Q: The target is UPF0102 protein GX806_03285 from the PVC group, possibly just one domain of it: MWSALKRRWSGRGPTGGGTRWTLGRWGEAQAEKFLKQKGYTILGRRMRIGRRDEIDLLARDGQTLVYVEVKTRPHEAFSRPAAAVHQAQRRNLSRAAVRYLKALKNPPRTFRFDVLEVIGGPDQPPRMRHIENAFALDRRYRVP

The starting antibody Fv is: VH: QVQLQESGAEVMKPGASVKISCKATGYNFLFEKMEWVKQRPGHGLEWIGEILPGFGSTYYNEKFKGKATFTADTSSNTAYMQLSSLTSEDSAVYYCARRSKAFDYWGQGTTLTVSS VL: DIELTQSPATLSVTPGDSVSLSCRASQSIDYYLHWYQQKSHESPRLLIKYANQLESGIPSRFSGSGSGTDFTLSINSVETEDFGMYFCQQDKDEATTFGGGTKLEIK

Here is the predicted structure of the unmutated complex.
Amino acid sequence: MWSALKRRWSGRGPTGGGTRWTLGRWGEAQAEKFLKQKGYTILGRRMRIGRRDEIDLLARDGQTLVYVEVKTRPHEAFSRPAAAVHQAQRRNLSRAAVRYLKALKNPPRTFRFDVLEVIGGPDQPPRMRHIENAFALDRRYRVP
Amino acid sequence: QVQLQESGAEVMKPGASVKISCKATGYNFLFEKMEWVKQRPGHGLEWIGEILPGFGSTYYNEKFKGKATFTADTSSNTAYMQLSSLTSEDSAVYYCARRSKAFDYWGQGTTLTVSS
Amino acid sequence: DIELTQSPATLSVTPGDSVSLSCRASQSIDYYLHWYQQKSHESPRLLIKYANQLESGIPSRFSGSGSGTDFTLSINSVETEDFGMYFCQQDKDEATTFGGGTKLEIK
């Protein structure tokens, strides 16, 4: 988990009720709105897979199952967004995806991992950067 | 062609439980959400909650937590809603509906009558 | 906890009239509003999604407009098959809700 996104950075929540919000929760709400506008179907939010894994957003793009990692940052940076998904995160997402797929009798024919970067905060219009197929399934978790 | 076929009408006594089924055909049952809706005369439509069959994940309207339980059988493409501890206020027509972007296909409705 | 208020509760019209049905949300729901028709003894039928997107197979005399908190379903030149109940539904957050409905009936 990114320290800057998981710090107790407070701002006005989506409802504006004066309660504290994490920037990460706001970012996930913005990501969901963006994906809906793009024509995706949202299948789940903060979905727990097994005991240890959680997927930020699960969506469907046509017939493709899309695991979405949401990265929220308060300010624009010049770093490459796809490179910001650390090996450990890629491994964890791969493990979660494989566990889910093994539980299905009829798994989807296609799936992918996306990164959706949300730049800004509740007091400003967000900027969105959507990277489709941001990384491949980690080789140690390949499904036979 | 998408079709949702619900189980037949039920007459139940107070305190009992009932399980309503919704068999889906014509689409990928695993990756479309199934919604449940209650309609009493004079009360309009009331959303009960949803299940994503492929994941088994559920989400309930707070009013129906403890009342309704959703399950799905992915081998038969059938969703289920169990209603427990029935009272006369549970007498209604119950719909299943597929949710893609909106509730685009609906079952024919299951009439539940709870009477002593 | 988003409430939808539909008005009027009942609207009596003659076939050929043009009508507008109102749906007001207790807080902004952007464009995440859907419209359904329910005829007597039938299941609801999706008419409009996302405030203004006409569902495939729905006659073009139906249209939707609005955003934020105020939404309108319009029917140009009502036909006899259009009489029945009309419901709006908000779909902004995890918990969806329906309005109380507007009954469109023959005058």
């Amino acid at each position: 988990m990114w320290s800057a996104l998981k710090r107790r950075w407070s701002g006005r929540g989506p409802t504006g009720g004066g309660t504290r919000w994490t920037l990460g929760r706001w970012g996930e709400a913005q990501a969901e709105k963006f994906l809906k506008q793009k024509g995706y179907t949202i299948l789940g939010r903060r979905m727990r897979i097994g005991r240890r894994d959680e997927i930020d957003l699960l969506a469907r793009d046509g017939q493709t199952l899309v695991y979405v990692e949401v990265k929220t940052r308060p300010h624009e940076a010049f770093s490459r967004p796809a490179a910001a998904v650390h090996q450990a995160q890629r491994r964890n997402l791969s493990r979660a995806a494989v566990r889910y797929l093994k539980a299905l009798k009829n798994p989807p024919r296609t799936f992918r991992f996306d990164v959706l970067e949300v730049i800004g905060g509740p007091d400003q219009p967000p900027r969105m950067r959507h990277i489709e197929n941001a990384f491949a399934l980690d080789r140690r978790y390949r499904v036979p | 062609q998408v079709q949702l076929q619900e189980s037949g009408a039920e007459v139940m006594k107070p305190g009992a439980s009932v399980k309503i089924s919704c068999k889906a055909t014509g689409y990928n049952f695993l990756f479309e959400k199934m919604e449940w809706v209650k309609q009493r005369p004079g009360h309009g439509l009331e959303w009960i909650g949803e299940i994503l069959p492929g994941f088994g994940s559920t989400y309930y309207n707070e009013k129906f937590k403890g009342k309704a339980t959703f399950t799905a059988d992915t081998s038969s493409n059938t969703a289920y809603m169990q209603l427990s501890s029935l009272t006369s206020e549970d007498s209604a027509v119950y719909y299943c509906a597929r949710r893609s972007k909106a509730f685009d296909y609906w079952g024919q409705g299951t009439t539940l009558t709870v009477s002593s | 906890d988003i409430e939808l208020t539909q008005s009027p509760a009942t609207l009596s019209v003659t076939p050929g009239d043009s009508v507008s049905l109102s749906c007001r949300a207790s807080q902004s729901i952007d464009y995440y509003l859907h419209w359904y028709q329910q005829k007597s003894h039938e299941s609801p039928r999706l008419l409009i999604k996302y405030a203004n997107q006409l569902e495939s197979g729905i006659p073009s005399r139906f249209s939707g407009s609005g955003s934020g908190t105020d939404f309108t379903l319009s029917i140009n030149s009502v036909e006899t098959e259009d009489f029945g109940m009309y419901f709006c539904q908000q779909d902004k957050d995890e918990a969806t809700t329906f309005g109380g409905g507007t009954k469109l009936e023959i005058k």

Where does it sit?

A: The structures and binding effects here are model predictions, so experiments could show something different. Numbering runs sequentially along each chain.

The site is rich in positive charge. VH covers target strands, with VH Phe31 and Glu32 at target Arg60, and VH Leu52 against target Leu43. VL faces a target helix bearing Lys33, Lys36 and Gln37. This design is the first template, meaning the best so far, on which each mutant is built and judged.

Q: Is VH F55L + VL Y31S predicted to bind more strongly?

A: No, it appears to bind more weakly. VH Phe55 lies against target Met47, Ile49, Leu58 and Tyr100, while VL Tyr31 hydrogen-bonds to target Gln37. Both replacements are smaller and may give up useful contact, but the mutant has no reliable pose to confirm that.

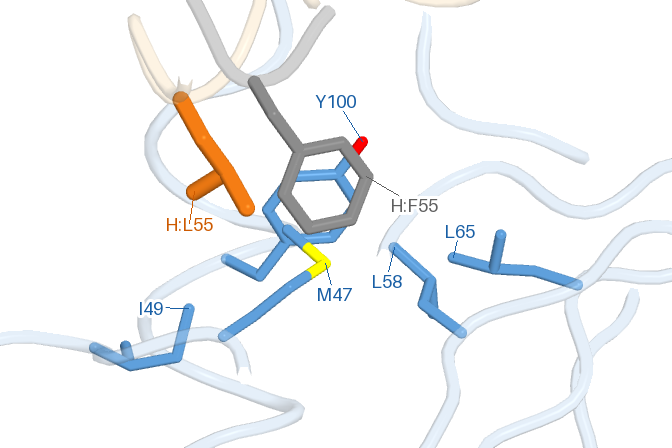
VH F55L near target Met47, Ile49, Leu58 and Tyr100, with the old side chain gray, the new one orange and target residues blue. These views use one predicted model apiece and draw its polar contacts as dashes; only those that persist from model to model count as bonds in the text.

Q: Can I order VH N28D + VH S100L + VL D91N without worrying about losing binding?

A: No, predicted binding drops sharply, and the mutant cannot be placed with confidence. In the template, VH Asn28 has no steady contact, VH Ser100 grazes target Thr41 and Arg60, and VL Asp91 grazes target Lys36. Leucine may crowd the interface, or removing an acid beside a lysine may hurt.

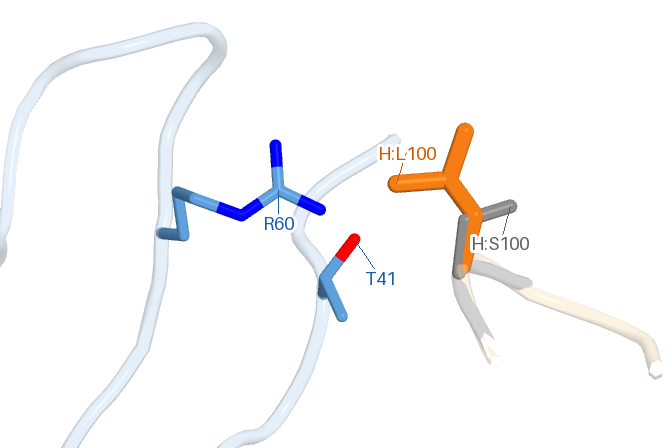
VH S100L near target Thr41 and Arg60, overlaid on the template's pose.

Q: Is it correct to say that VH F31D + VH S100T outperforms the template?

A: No, it is predicted to underperform badly, with no dependable pose. VH Phe31 rests on target Leu65, Leu104 and Pro108, a nonpolar patch that probably suits aspartate poorly. The added methyl at VH 100 could also contribute.

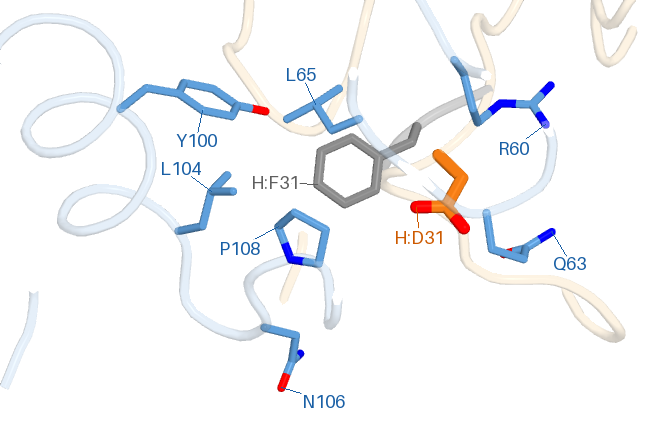
VH F31D near target Arg60, Leu65, Leu104 and Pro108, overlaid on the template's pose.

Q: Is binding preserved, improved or reduced following VH F55P + VH S100Y?

A: Greatly reduced, by prediction, and the placement is uncertain. VH Phe55 makes a backbone hydrogen bond to target Tyr100, and proline could disturb it by constraining the loop. Tyrosine also puts a large ring where a small serine sat.

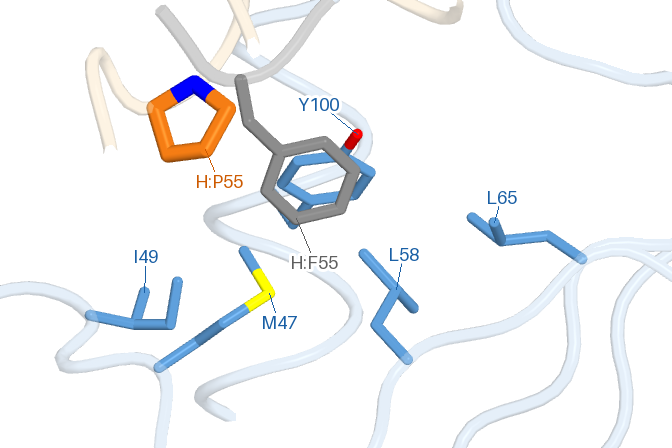
VH F55P near target Met47, Ile49, Leu58 and Tyr100.

Q: Is VH F55W + VH S100A predicted to bind more tightly?

A: No, it appears far weaker, again without a trustworthy pose. Tryptophan may be too large for the space phenylalanine occupies, while alanine removes the serine hydroxyl near target Thr41 and Arg60. Either could be responsible.

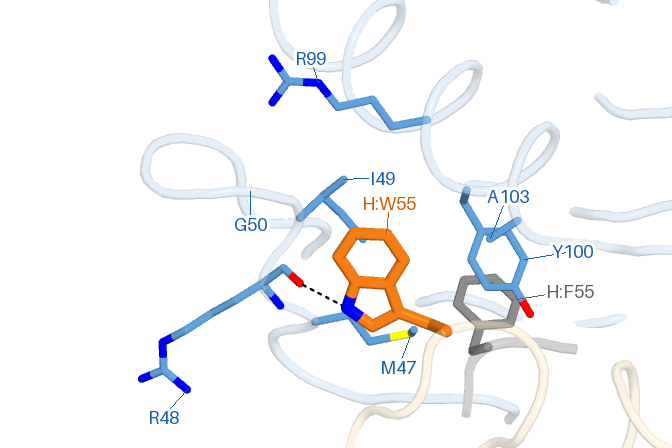
VH F55W near target Met47, Ile49, Tyr100 and Ala103.

Q: Can I order VH L30K + VL Y31R and expect to keep binding?

A: No, predicted binding falls. The template's VH Leu30 touches target Asn106, and its VL Tyr31 touches target Gln37. Two added positive charges may be unwelcome on this basic surface, though the new contacts cannot be modelled reliably.

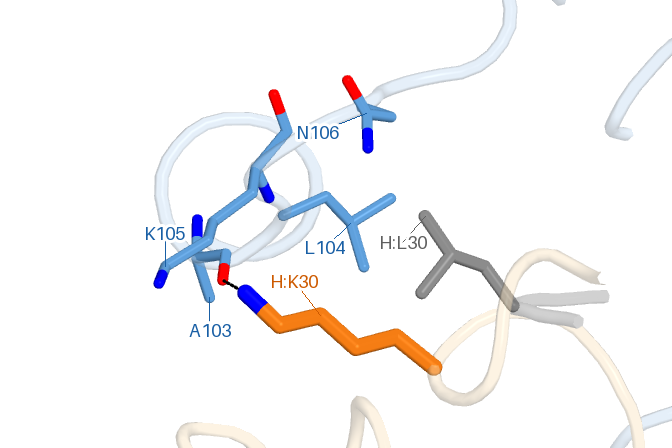
VH L30K near target Leu104, Lys105 and Asn106.

Q: Does VH R99S + VL Y32V + VL Y50R outperform the template?

A: Yes, by a wide predicted margin, and it becomes the template. VH Arg99 sat near target Lys36, so serine probably relieves repulsion. VL Tyr32 lay against target Lys33 and Lys36, whereas valine only brushes Lys36 and Gln37. VL Tyr50 had no steady contact, but arginine hydrogen-bonds to the backbone of target Lys36 and Gln37. Exposed carbonyls at a helix end can welcome a positive side chain even on a basic surface.

The pose also shifts. VH Glu50 gains a salt bridge to target Arg45, and VL Asp30 loses its bridge to target Lys33. No single substitution can be given the credit.

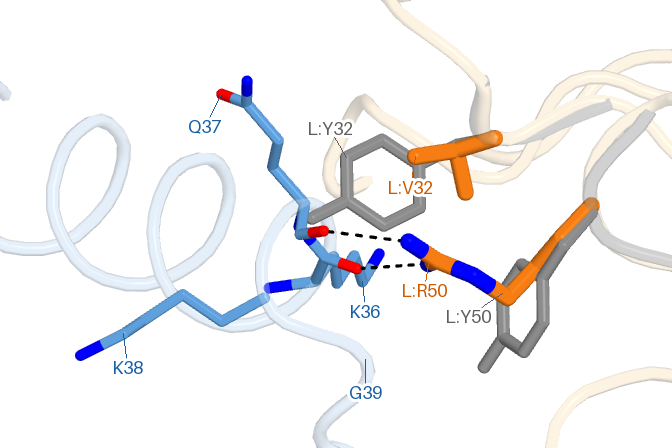
VL Y32V + VL Y50R near target Lys36, Gln37 and Gly39, with the earlier binder overlaid on the mutant's pose.

Q: Is binding preserved, improved or reduced following VH F55V + VL Y31H?

A: Improved, in the prediction, and both substitutions carry forward. In the shifted pose VH Phe55 touches target Ile49, Tyr100 and Ala103, of which valine keeps only Tyr100. Neither tyrosine nor histidine at VL 31 has a steady contact, so the contacts do not explain the gain. The earlier replacements at VH 55 had different partners and a different template, which limits comparison.

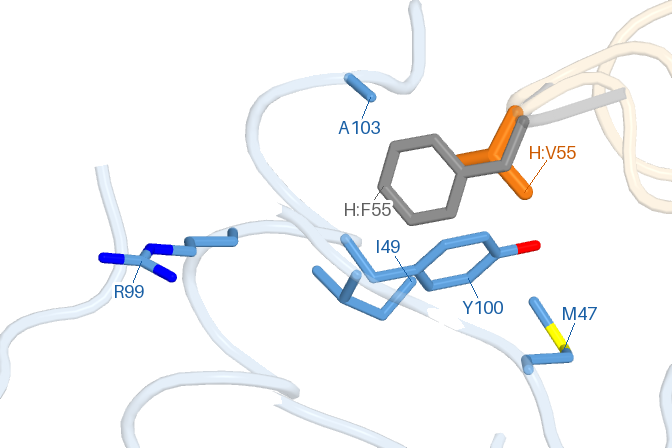
VH F55V near target Met47, Ile49, Tyr100 and Ala103.

Q: Is VL A95L predicted to bind more strongly?

A: No, it appears comparable, and the template stays. Neither alanine nor leucine steadily touches the target, so the extra nonpolar surface seems to go unused.

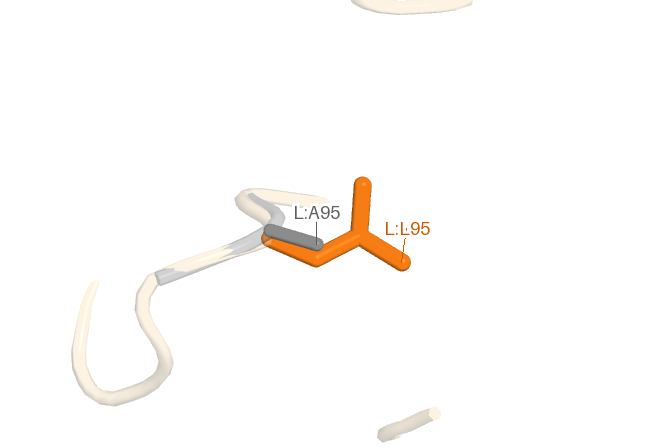
VL A95L, with no target residue close enough to draw.

Q: Can I order VH S100R + VL R50N without risking binding?

A: No, a large drop is predicted. Arginine at VH 100 brings positive charge beside target Arg60. The shorter VL Asn50 loses the hydrogen bonds to the backbone of target Lys36 and Gln37, and VH Lys101 loses its bond to target Gly39. Repulsion and lost anchoring plausibly both contribute.

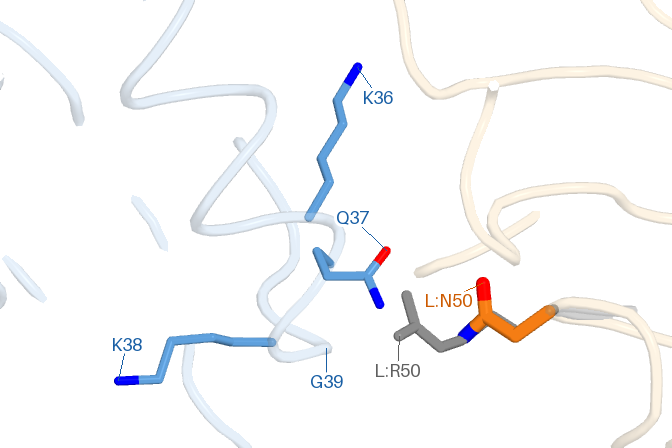
VL R50N near target Lys36, Gln37 and Gly39.

Q: Is it correct to say that VL K92A outperforms the template?

A: Yes, it is predicted to, and it becomes the template. VL Lys92 lay against target Lys33, whereas alanine only skims Lys33 and Lys36. VL Glu94 also gains contact with target Glu32. This lone substitution earns the credit, probably by withdrawing a long, positive side chain from the target's lysines.

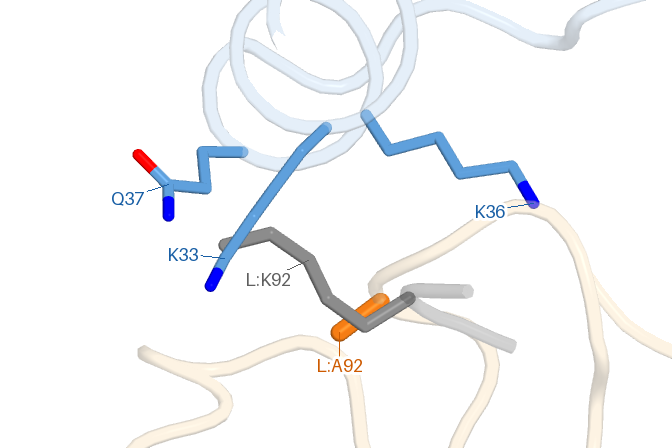
VL K92A near target Lys33, Lys36 and Gln37.

Q: Is binding preserved, improved or reduced following VH E32N?

A: Preserved, as modelled, so the template is unchanged. The salt bridge to target Arg60 dwindles to a light touch, and VH Ser100 loses a backbone hydrogen bond to target Thr41. Neither seems essential, perhaps because water competes well for such polar groups.

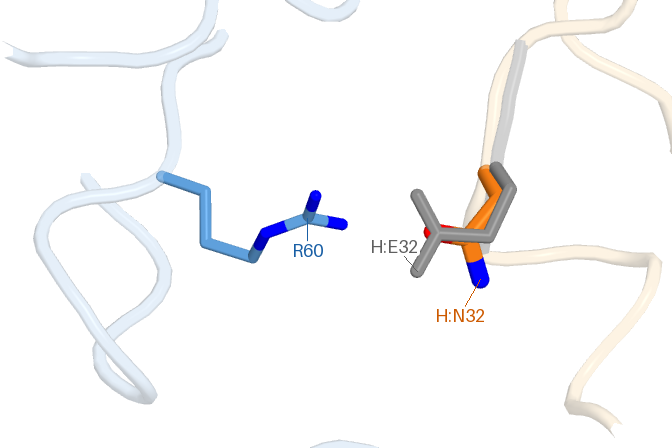
VH E32N near target Arg60.

Q: Is VH K101W + VL E94Q predicted to bind more strongly?

A: No, it appears comparable and is not kept. VH Trp101 retains the hydrogen bond to the target's Gly39 backbone and adds packing there. VL Gln94 removes a negative charge beside target Glu32 but gives up contact with Thr15 and Arg45. The VH Ser100 bond to target Thr41 also goes. Gains and losses may cancel.

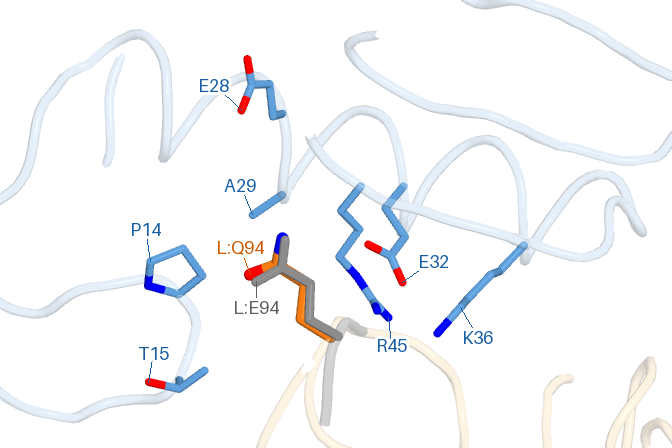
VL E94Q near target Thr15, Ala29, Glu32 and Arg45.

Q: Can I order VL S28G + VL A92S without worrying about losing binding?

A: Yes, predicted binding holds steady, though the template stays. Before and after, both positions just graze target Lys33, and VL 92 also grazes Lys36. Contact with target Met47 passes from VH Val55 to VH Ser57. Serine fits the idea that VL 92 suits something small and uncharged.

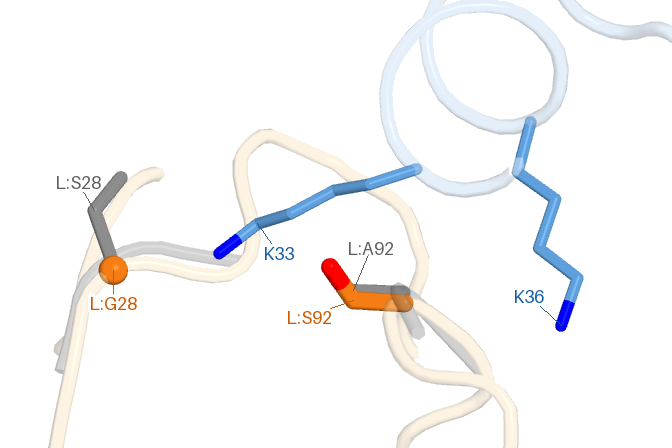
VL S28G + VL A92S near target Lys33 and Lys36.

Q: Does VH N28D + VH E32L + VH S100Y outperform the template?

A: No, it is predicted to underperform. VH Asp28 gains a hydrogen bond to the backbone of target Asn106. However, VH Leu32 forfeits the salt bridge to target Arg60, and VH Tyr100 leans on that arginine instead of bonding to Thr41. VH Phe31 loses its backbone bond to Arg60 too. Since losing the salt bridge was tolerated with VH E32N, crowding around Arg60 is a plausible cause.

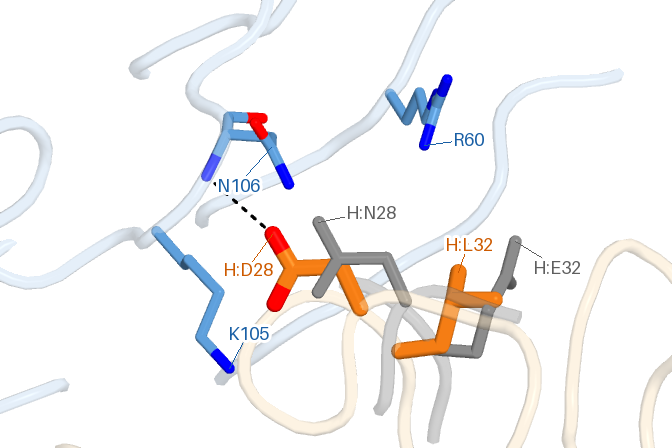
VH N28D + VH E32L near target Arg60, Lys105 and Asn106.

Q: Which design comes out best overall?

A: The one carrying VH F55V + VH R99S + VL Y31H + VL Y32V + VL Y50R + VL K92A. It is predicted to bind far better than the start, with a confidently modelled interface.

Its sequence is: VH: QVQLQESGAEVMKPGASVKISCKATGYNFLFEKMEWVKQRPGHGLEWIGEILPGVGSTYYNEKFKGKATFTADTSSNTAYMQLSSLTSEDSAVYYCARSSKAFDYWGQGTTLTVSS VL: DIELTQSPATLSVTPGDSVSLSCRASQSIDHVLHWYQQKSHESPRLLIKRANQLESGIPSRFSGSGSGTDFTLSINSVETEDFGMYFCQQDADEATTFGGGTKLEIK

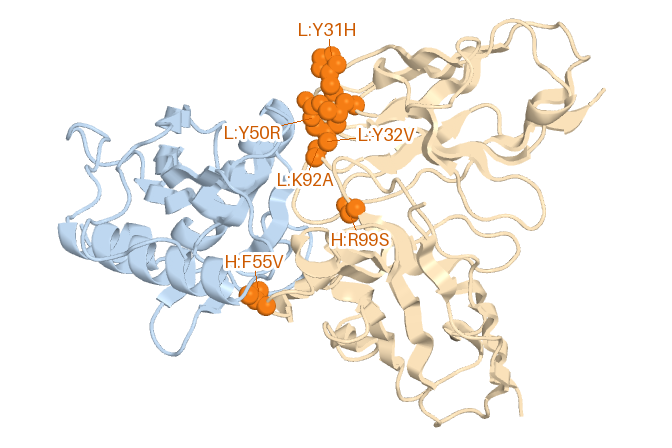
The final complex, with the target pale blue, the binder pale orange and side chains that differ from the start as orange spheres.

Q: What does this target want from a binder?

A: Along the helix, the predictions favor small, uncharged residues at VH 99 and VL 92, with valine at VL 32 and an arginine at VL 50 reaching the target backbone. Only VL 92 is tested alone. They also favor keeping the acids VL Asp91 and VH Glu50, which pair with target Lys36 and Arg45.

On the VH side, the favored design keeps nonpolar Leu30, Phe31, Leu52 and Val55 against target Leu104, Pro108, Leu43, Met47 and Tyr100. VH Lys33 and Lys101 hydrogen-bond to the target backbone. Serine is the safest choice at VH 100, since every mutant replacing it fares worse, although always alongside other substitutions. VH 32 tolerates asparagine and VL 95 leucine.

The predictions argue against aspartate at VH 31, bulk beside target Arg60, and positive side chains that meet the target's own lysines and arginines.